Tuning a nanobody against translation initiation factor IF-3

A glutamate on one of the target's helices was the most distinctive residue of this site, a negative charge close to the hydrophobic side chains of the neighbouring strands. The target was bacterial translation initiation factor IF-3, possibly just one domain of it, and the binder was a nanobody. All structures and outcomes here were computed, so any statement about binding is a prediction and not an experimental finding.

Target sequence: MEKRYRVNWQIRAKDVRVIDPDGKQIGIMPLREALRKAEEYGLDLVEVAPNADPPVCRIMDYGKFKYIQSKKAQEAKRKQHAATQIKEIKLRPSTDEHDLQIKLRKIKEFLGDGHKTKVRIIFRGRELAHKEVGEGLMQRILQEVSGIGKPDYQPKFEGRQIVVMLSPLSSKG

Starting nanobody: QVQLVESGGALVQPGGSLRLSCAASGFIIGFFEPRWYRQAPGKEREWVAGMKAGSSSASYEDSVKGRFTISRDDARNTVYLQMNSLKPEDTAVYYCNVKLLSNYWGQGTQVTVSS

Folding the sequences together gives this model.
Amino acid sequence: MEKRYRVNWQIRAKDVRVIDPDGKQIGIMPLREALRKAEEYGLDLVEVAPNADPPVCRIMDYGKFKYIQSKKAQEAKRKQHAATQIKEIKLRPSTDEHDLQIKLRKIKEFLGDGHKTKVRIIFRGRELAHKEVGEGLMQRILQEVSGIGKPDYQPKFEGRQIVVMLSPLSSKG
Amino acid sequence: QVQLVESGGALVQPGGSLRLSCAASGFIIGFFEPRWYRQAPGKEREWVAGMKAGSSSASYEDSVKGRFTISRDDARNTVYLQMNSLKPEDTAVYYCNVKLLSNYWGQGTQVTVSS
Repeated sequence: MEKRYRVNWQIRAKDVRVIDPDGKQIGIMPLREALRKAEEYGLDLVEVAPNADPPVCRIMDYGKFKYIQSKKAQEAKRKQHAATQIKEIKLRPSTDEHDLQIKLRKIKEFLGDGHKTKVRIIFRGRELAHKEVGEGLMQRILQEVSGIGKPDYQPKFEGRQIVVMLSPLSSKG
Repeated sequence: QVQLVESGGALVQPGGSLRLSCAASGFIIGFFEPRWYRQAPGKEREWVAGMKAGSSSASYEDSVKGRFTISRDDARNTVYLQMNSLKPEDTAVYYCNVKLLSNYWGQGTQVTVSS
């Protein structure tokens, strides 16, 4: 649920600190005078800091502000959803070089897009006698993606597979 | 191919210093917890020092605390053991170890502390 700002006649403070559309502080004045100034600009008076003393109000186009805030909220929600959506890549210990490069590109793409990526190396038949082949493949995958992702835990052998969860690295320096 | 190769072992006098290296290939050492072990003649292999994944946090066996320092160079994919104030009882073959799905060990490097 998104909190809305008090606008114009909804503002209940007696005196307010007013900021003009350009970001300049006009000063502290009675609410009635602040409303008149907003009207002179053809804009709204928006109570942006209700807990300040006196409350801070800004003269702005509230409809445009709401639209921008809604777009930012939608974008942040999409980024959070993408970050929590887990992608999965399956391989065999016998995966050849060509197919491995395809899988690596996908893993890098998922990590670059902010997704956690589960990598599973699935053993069948005689492959189980050579677990070291699958371990080597997993470690190579970790090496290839190390600039863009890292394991959440050491790869684990579960049933007939090696599994690891990869998380994107932060790009903040 | 997962591999660990130790180097730097030598004959030194008591009170001397050595730096052992453990070069890792086929995996990224910084994602895991490298360890140093040693085995003196006639004794069982014993843990000496270890390092947590992704950090500089290290732990040491009591008899080496304050004298030995484990460290990691991620750019070189190498783990080190700086050994200072060496004593005759530090004489051993030193092994680098990491537990991936399996335990991997290097071949070992001989350290001899003798006058």

Numbering runs sequentially along each chain, without an antibody scheme. In the starting model, the binder's CDR3 gathered around that glutamate, Glu135, using Leu100, Leu101 and Tyr104. In CDR1, Phe27 and Ile28 rested on the target's Gln139 and Gln143, while Phe31 and Phe32 reached from the helix toward the adjoining strand and loop. Each trial made one mutation in the best design so far and was compared with it.

Trial 1, Phe32Tyr in CDR1, was predicted to be harmless, ranking about the same as the start. The phenylalanine had packed against the target's Gln139, Gln154 and Pro155. Tyrosine kept those contacts and added a hydrogen bond to Gln139, but that brought no clear gain, and the mutation was not kept.

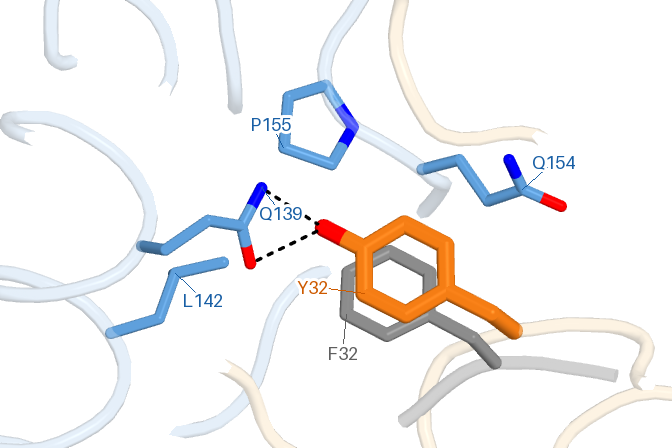
Phe32Tyr near the target's Gln139, Gln154 and Pro155, with the old side chain in gray, the new one in orange and target residues in blue. In every panel, a dashed line is a polar contact in that particular model; the description keeps to bonds found in a majority of the models.

Trial 2, Leu100Asp in CDR3, was predicted to be severely damaging. Leucine had lain against the target's Glu135 and Gln139, whereas the variant could not be placed on the target with confidence. Aspartate offers less nonpolar surface and would put a negative charge beside a glutamate, either of which could have hurt.

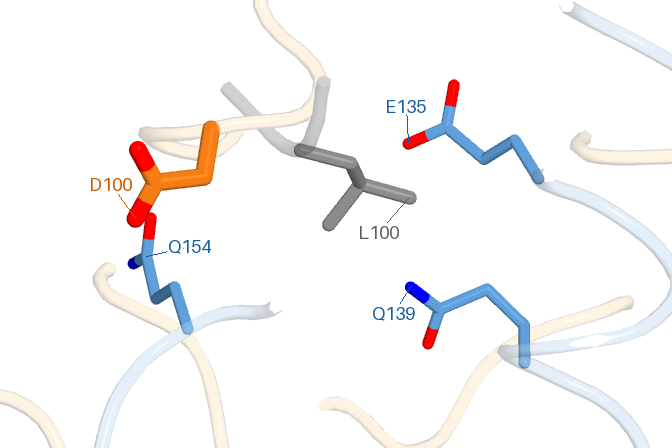
Leu100Asp laid onto the earlier design's pose, near the target's Glu135, Gln139 and Gln154.

In trial 3, Leu100Asn also ranked far worse. Again no reliable binding arrangement emerged to replace leucine's packing on the helix. Asparagine resembles aspartate without the charge, so repulsion alone could not account for both results. More likely the position needed a hydrophobic side chain to cover the nonpolar stems of the target's Glu135 and Gln139. Leu100 stayed.

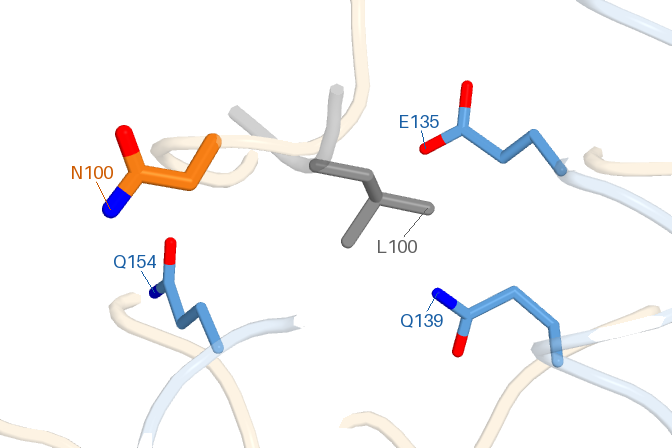
Leu100Asn laid onto the earlier design's pose, beside the target's Glu135, Gln139 and Gln154.

Trial 4 moved along CDR3 to Leu101Arg, which was far inferior by the score. Leucine had nestled among the target's Glu135, Lys156, Phe157 and Ile162, with its backbone hydrogen-bonded to Glu135. The arginine variant's placement was too uncertain to read contacts from. Although arginine can pair with glutamate, its long, charged side chain probably suited this partly hydrophobic spot poorly.

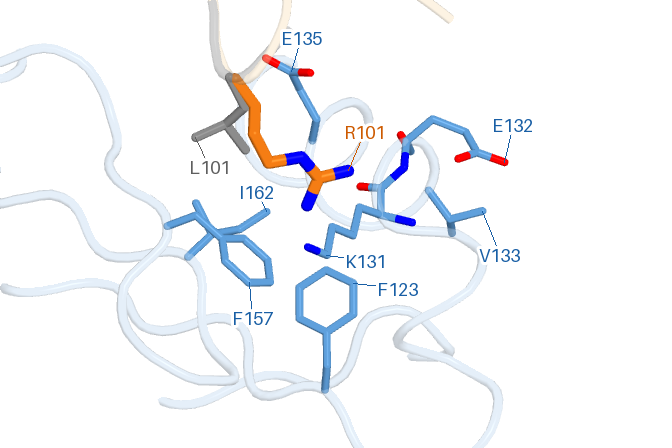
Leu101Arg laid onto the earlier design's pose, with target residues including Glu132, Glu135, Phe157 and Ile162.

Trial 5, Phe31Tyr in CDR1, was predicted to be helpful and became the best design so far. Phenylalanine had packed on the target's Leu142, Ser146, Lys150 and Pro151, and tyrosine kept all but Ser146. Its ring still covered the nonpolar leucine and proline, but no new hydrogen bond appeared, so the contacts did not explain the gain.

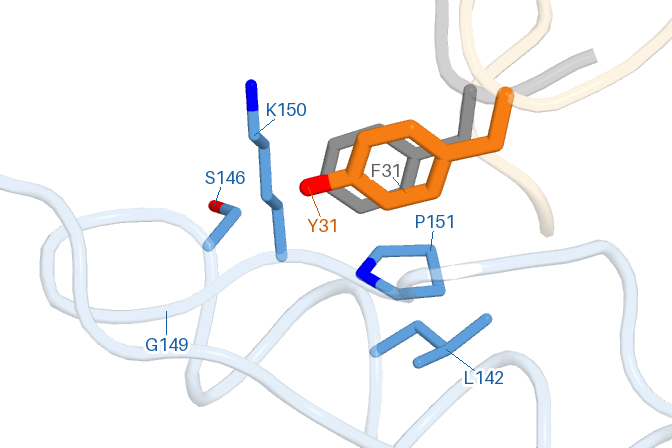
Phe31Tyr beside the target's Leu142, Ser146, Lys150 and Pro151.

Trial 6, Tyr31Gln, ranked far worse. In place of the ring's packing on Leu142, Lys150 and Pro151, glutamine only grazed the target's Gln154. The binder's Phe32 also lost Pro155, while its Ser102 gained a backbone hydrogen bond to Glu135 and its Tyr104 met Glu132. Changes so widespread suggested that the nanobody had shifted once the ring was gone.

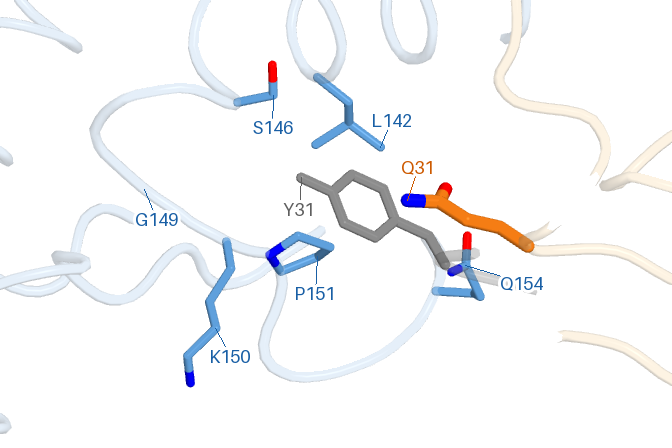
Tyr31Gln with the target's Leu142, Lys150, Pro151 and Gln154.

Tyr31Asn, in trial 7, was predicted to be very harmful as well. Asparagine gave up the same packing and made a backbone hydrogen bond to the target's Gln154. The binder's Phe32 again came off Pro155, and Ser102 formed hydrogen bonds to Glu135. These polar contacts apparently could not replace a broad ring on a nonpolar patch, and Tyr31 remained.

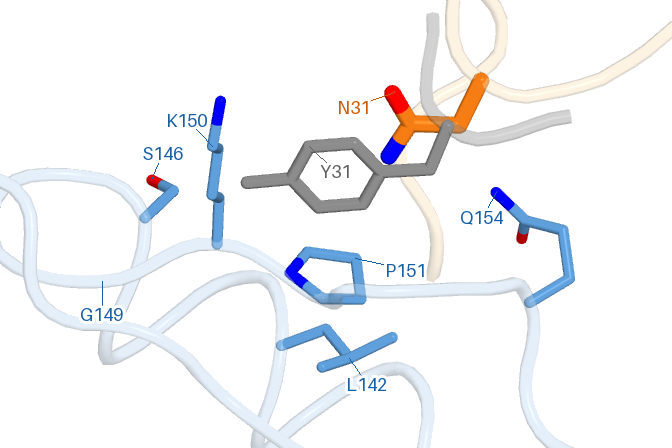
Tyr31Asn with the target's Leu142, Lys150, Pro151 and Gln154.

Trial 8, Leu101Phe in CDR3, was inferior by the score and was dropped. Phenylalanine preserved the backbone hydrogen bond to the target's Glu135 and the packing on Glu135, Phe157 and Ile162, but lost Lys156. The penalty was milder than with arginine, which suggested that hydrophobicity mattered here and that branched leucine fitted better than a flat ring.

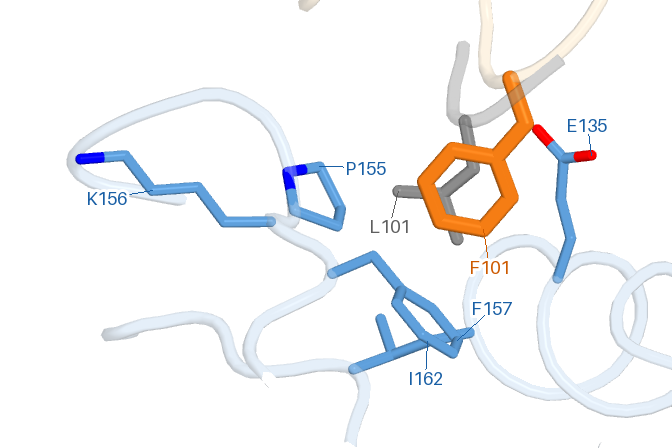
Leu101Phe among the target's Glu135, Lys156, Phe157 and Ile162.

Trial 9, Ala53Arg in CDR2, was predicted to be advantageous and joined Tyr31 in the best design so far. Alanine had made no consistent contact with the target. Arginine reached across, hydrogen-bonded to the backbone of the target's Pro151 and Asp152, and packed on Tyr153. The binder's Lys99 also gained a backbone hydrogen bond to Gln154. A long side chain tipped with hydrogen-bond donors suits exposed backbone carbonyls, which plausibly explained the improvement.

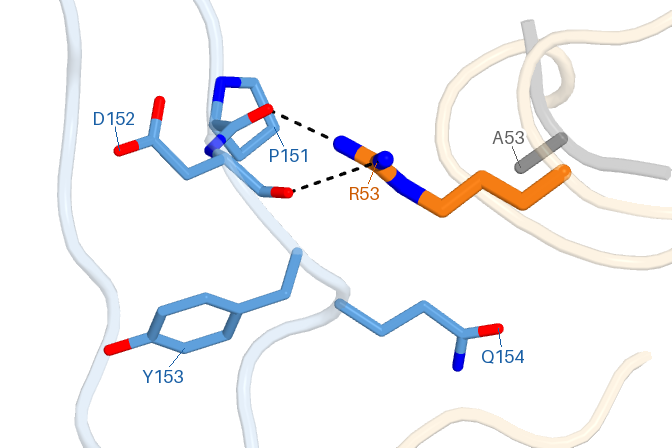
Ala53Arg beside the target's Pro151, Asp152, Tyr153 and Gln154.

In trial 10, Glu33Asp in CDR1 ranked worse and was not kept. Both acids only brushed the target's Gln154, but with the shorter one, the backbone hydrogen bond from the binder's Lys99 to Gln154 disappeared. Glu33 may therefore have helped indirectly, by supporting the local loop arrangement.

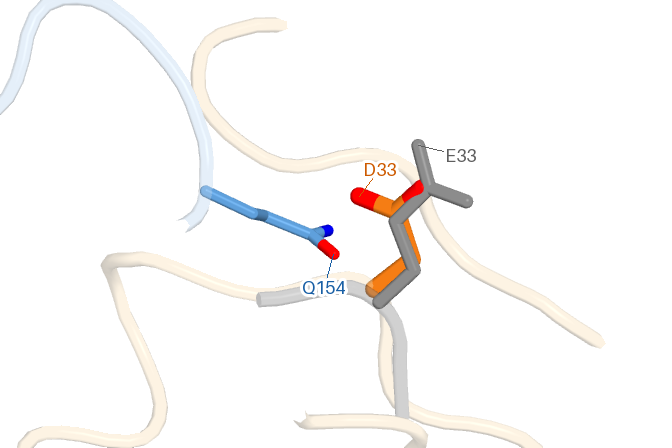
Glu33Asp near the target's Gln154.

Trial 11, Tyr31His, was predicted to be strongly damaging. Histidine left the target's Leu142, Lys150 and Pro151 and made only a glancing contact with Gln154. The binder's Phe32 lost Pro155, and Arg53 lost both its hydrogen bond to Pro151 and its packing on Tyr153, while Ser102 again bonded to Glu135. A smaller, more polar ring seemed unable to stand in for phenylalanine or tyrosine.

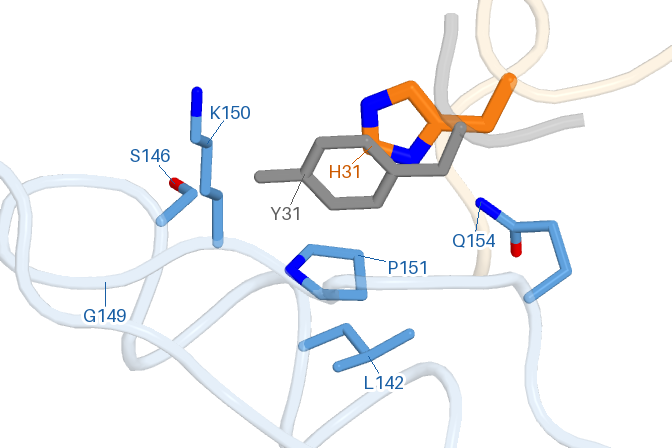
Tyr31His with the target's Leu142, Lys150, Pro151 and Gln154.

Lys99Gln in CDR3, trial 12, was predicted to be tolerated, with essentially no change in rank. Both residues hydrogen-bonded to the target's Gln154 through their backbone, which probably explained why the side chain mattered little. The best design so far kept Lys99.

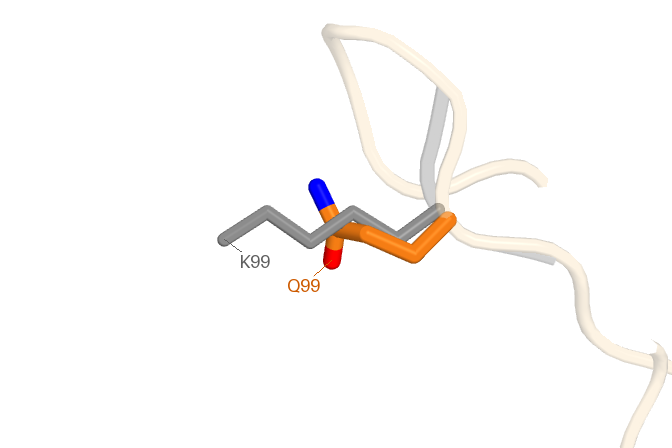
Lys99Gln, with no target residue close enough to be drawn.

Trial 13 applied Phe32Tyr to the design carrying Tyr31 and Arg53, and it was superior by the score, becoming the best design so far. Tyrosine kept the packing on the target's Gln154 and Pro155 and exchanged packing on Gln139 for a hydrogen bond to it. That bond had also formed in trial 1 without benefit, so the contacts did not explain the difference. Tyr31, Arg53 or both may have positioned the loop to profit from it.

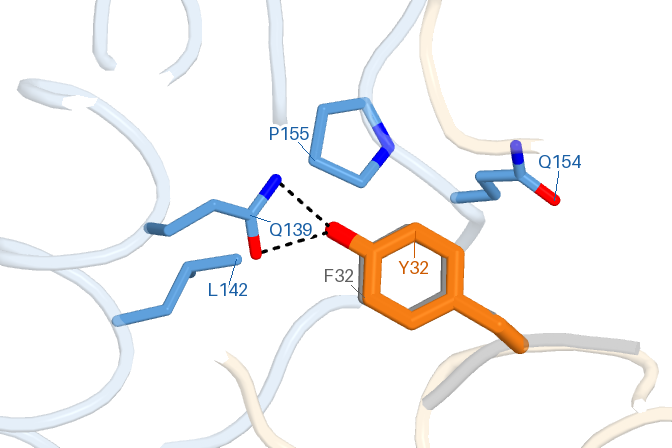
Phe32Tyr with the target's Gln139, Leu142, Gln154 and Pro155.

Trial 14 revisited Tyr31Gln on this background, and it ranked far worse. The packing on the target's Leu142, Lys150 and Pro151 gave way to a backbone hydrogen bond to Gln154. The binder's Tyr32 lost Pro155, Arg53 lost its hold on Pro151 and Tyr153, and Ser102 bonded to Glu135. The added contacts nearby appeared to depend on the ring at position 31, which was retained.

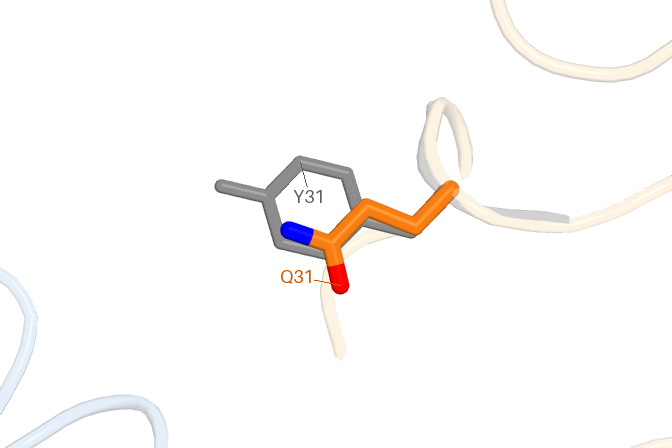
Tyr31Gln, with the old binder laid onto the new pose and no target residue close enough to be drawn.

Trial 15, Leu100Trp, was predicted to be harmful and was not adopted. Tryptophan kept leucine's contacts with the target's Glu135 and Gln139 and spread onto Met138, Gln154 and Pro155. The binder's Arg53 gained packing on Gln154 and Ser102 bonded to Glu135, but Leu101 lost its backbone hydrogen bond to that glutamate. The bulky ring may have nudged CDR3 out of its preferred position, so a longer list of contacts did not mean a better fit.

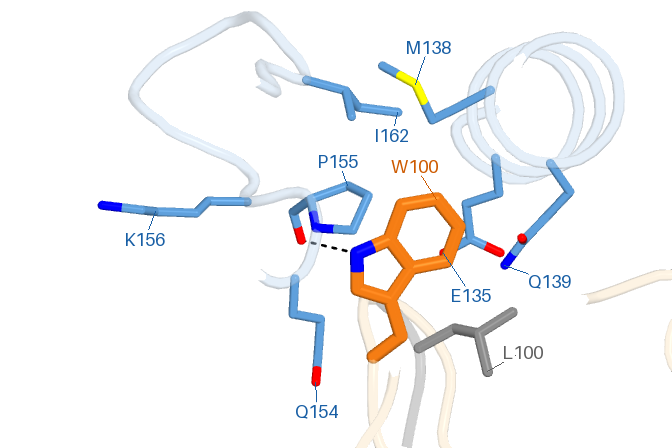
Leu100Trp among the target's Glu135, Met138, Gln139, Gln154 and Pro155.

The best design overall came from trial 13 and carried Phe31Tyr, Phe32Tyr and Ala53Arg. It ranked far better than the start, and its interface was predicted with confidence.

Final nanobody: QVQLVESGGALVQPGGSLRLSCAASGFIIGYYEPRWYRQAPGKEREWVAGMKRGSSSASYEDSVKGRFTISRDDARNTVYLQMNSLKPEDTAVYYCNVKLLSNYWGQGTQVTVSS

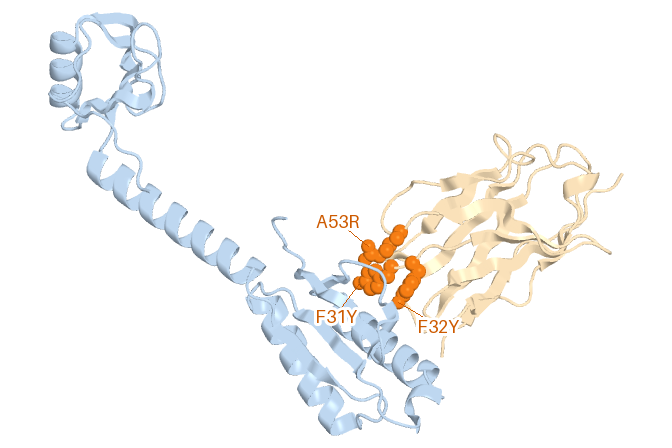
The final complex, with the target in pale blue, the binder in pale orange and the side chains that differ from the start as orange spheres.

For this target, the predictions favored a large aromatic at binder position 31, preferably tyrosine, over the target's Leu142, Lys150 and Pro151. They favored arginine at 53, reaching the backbone of Pro151 and Asp152, and, with those two in place, tyrosine at 32 to bond with Gln139. Leucine did best at both 100 and 101, the first lying on Glu135 and Gln139 and the second against Phe157 and Ile162 with its backbone bonded to Glu135. Position 99 accepted lysine or glutamine, while the binder's Phe27, Ile28 and Tyr104 made contacts but went untested. The predictions argued against glutamine, asparagine or histidine at 31, against shortening Glu33, and against polar, charged or bulky aromatic replacements for the two leucines.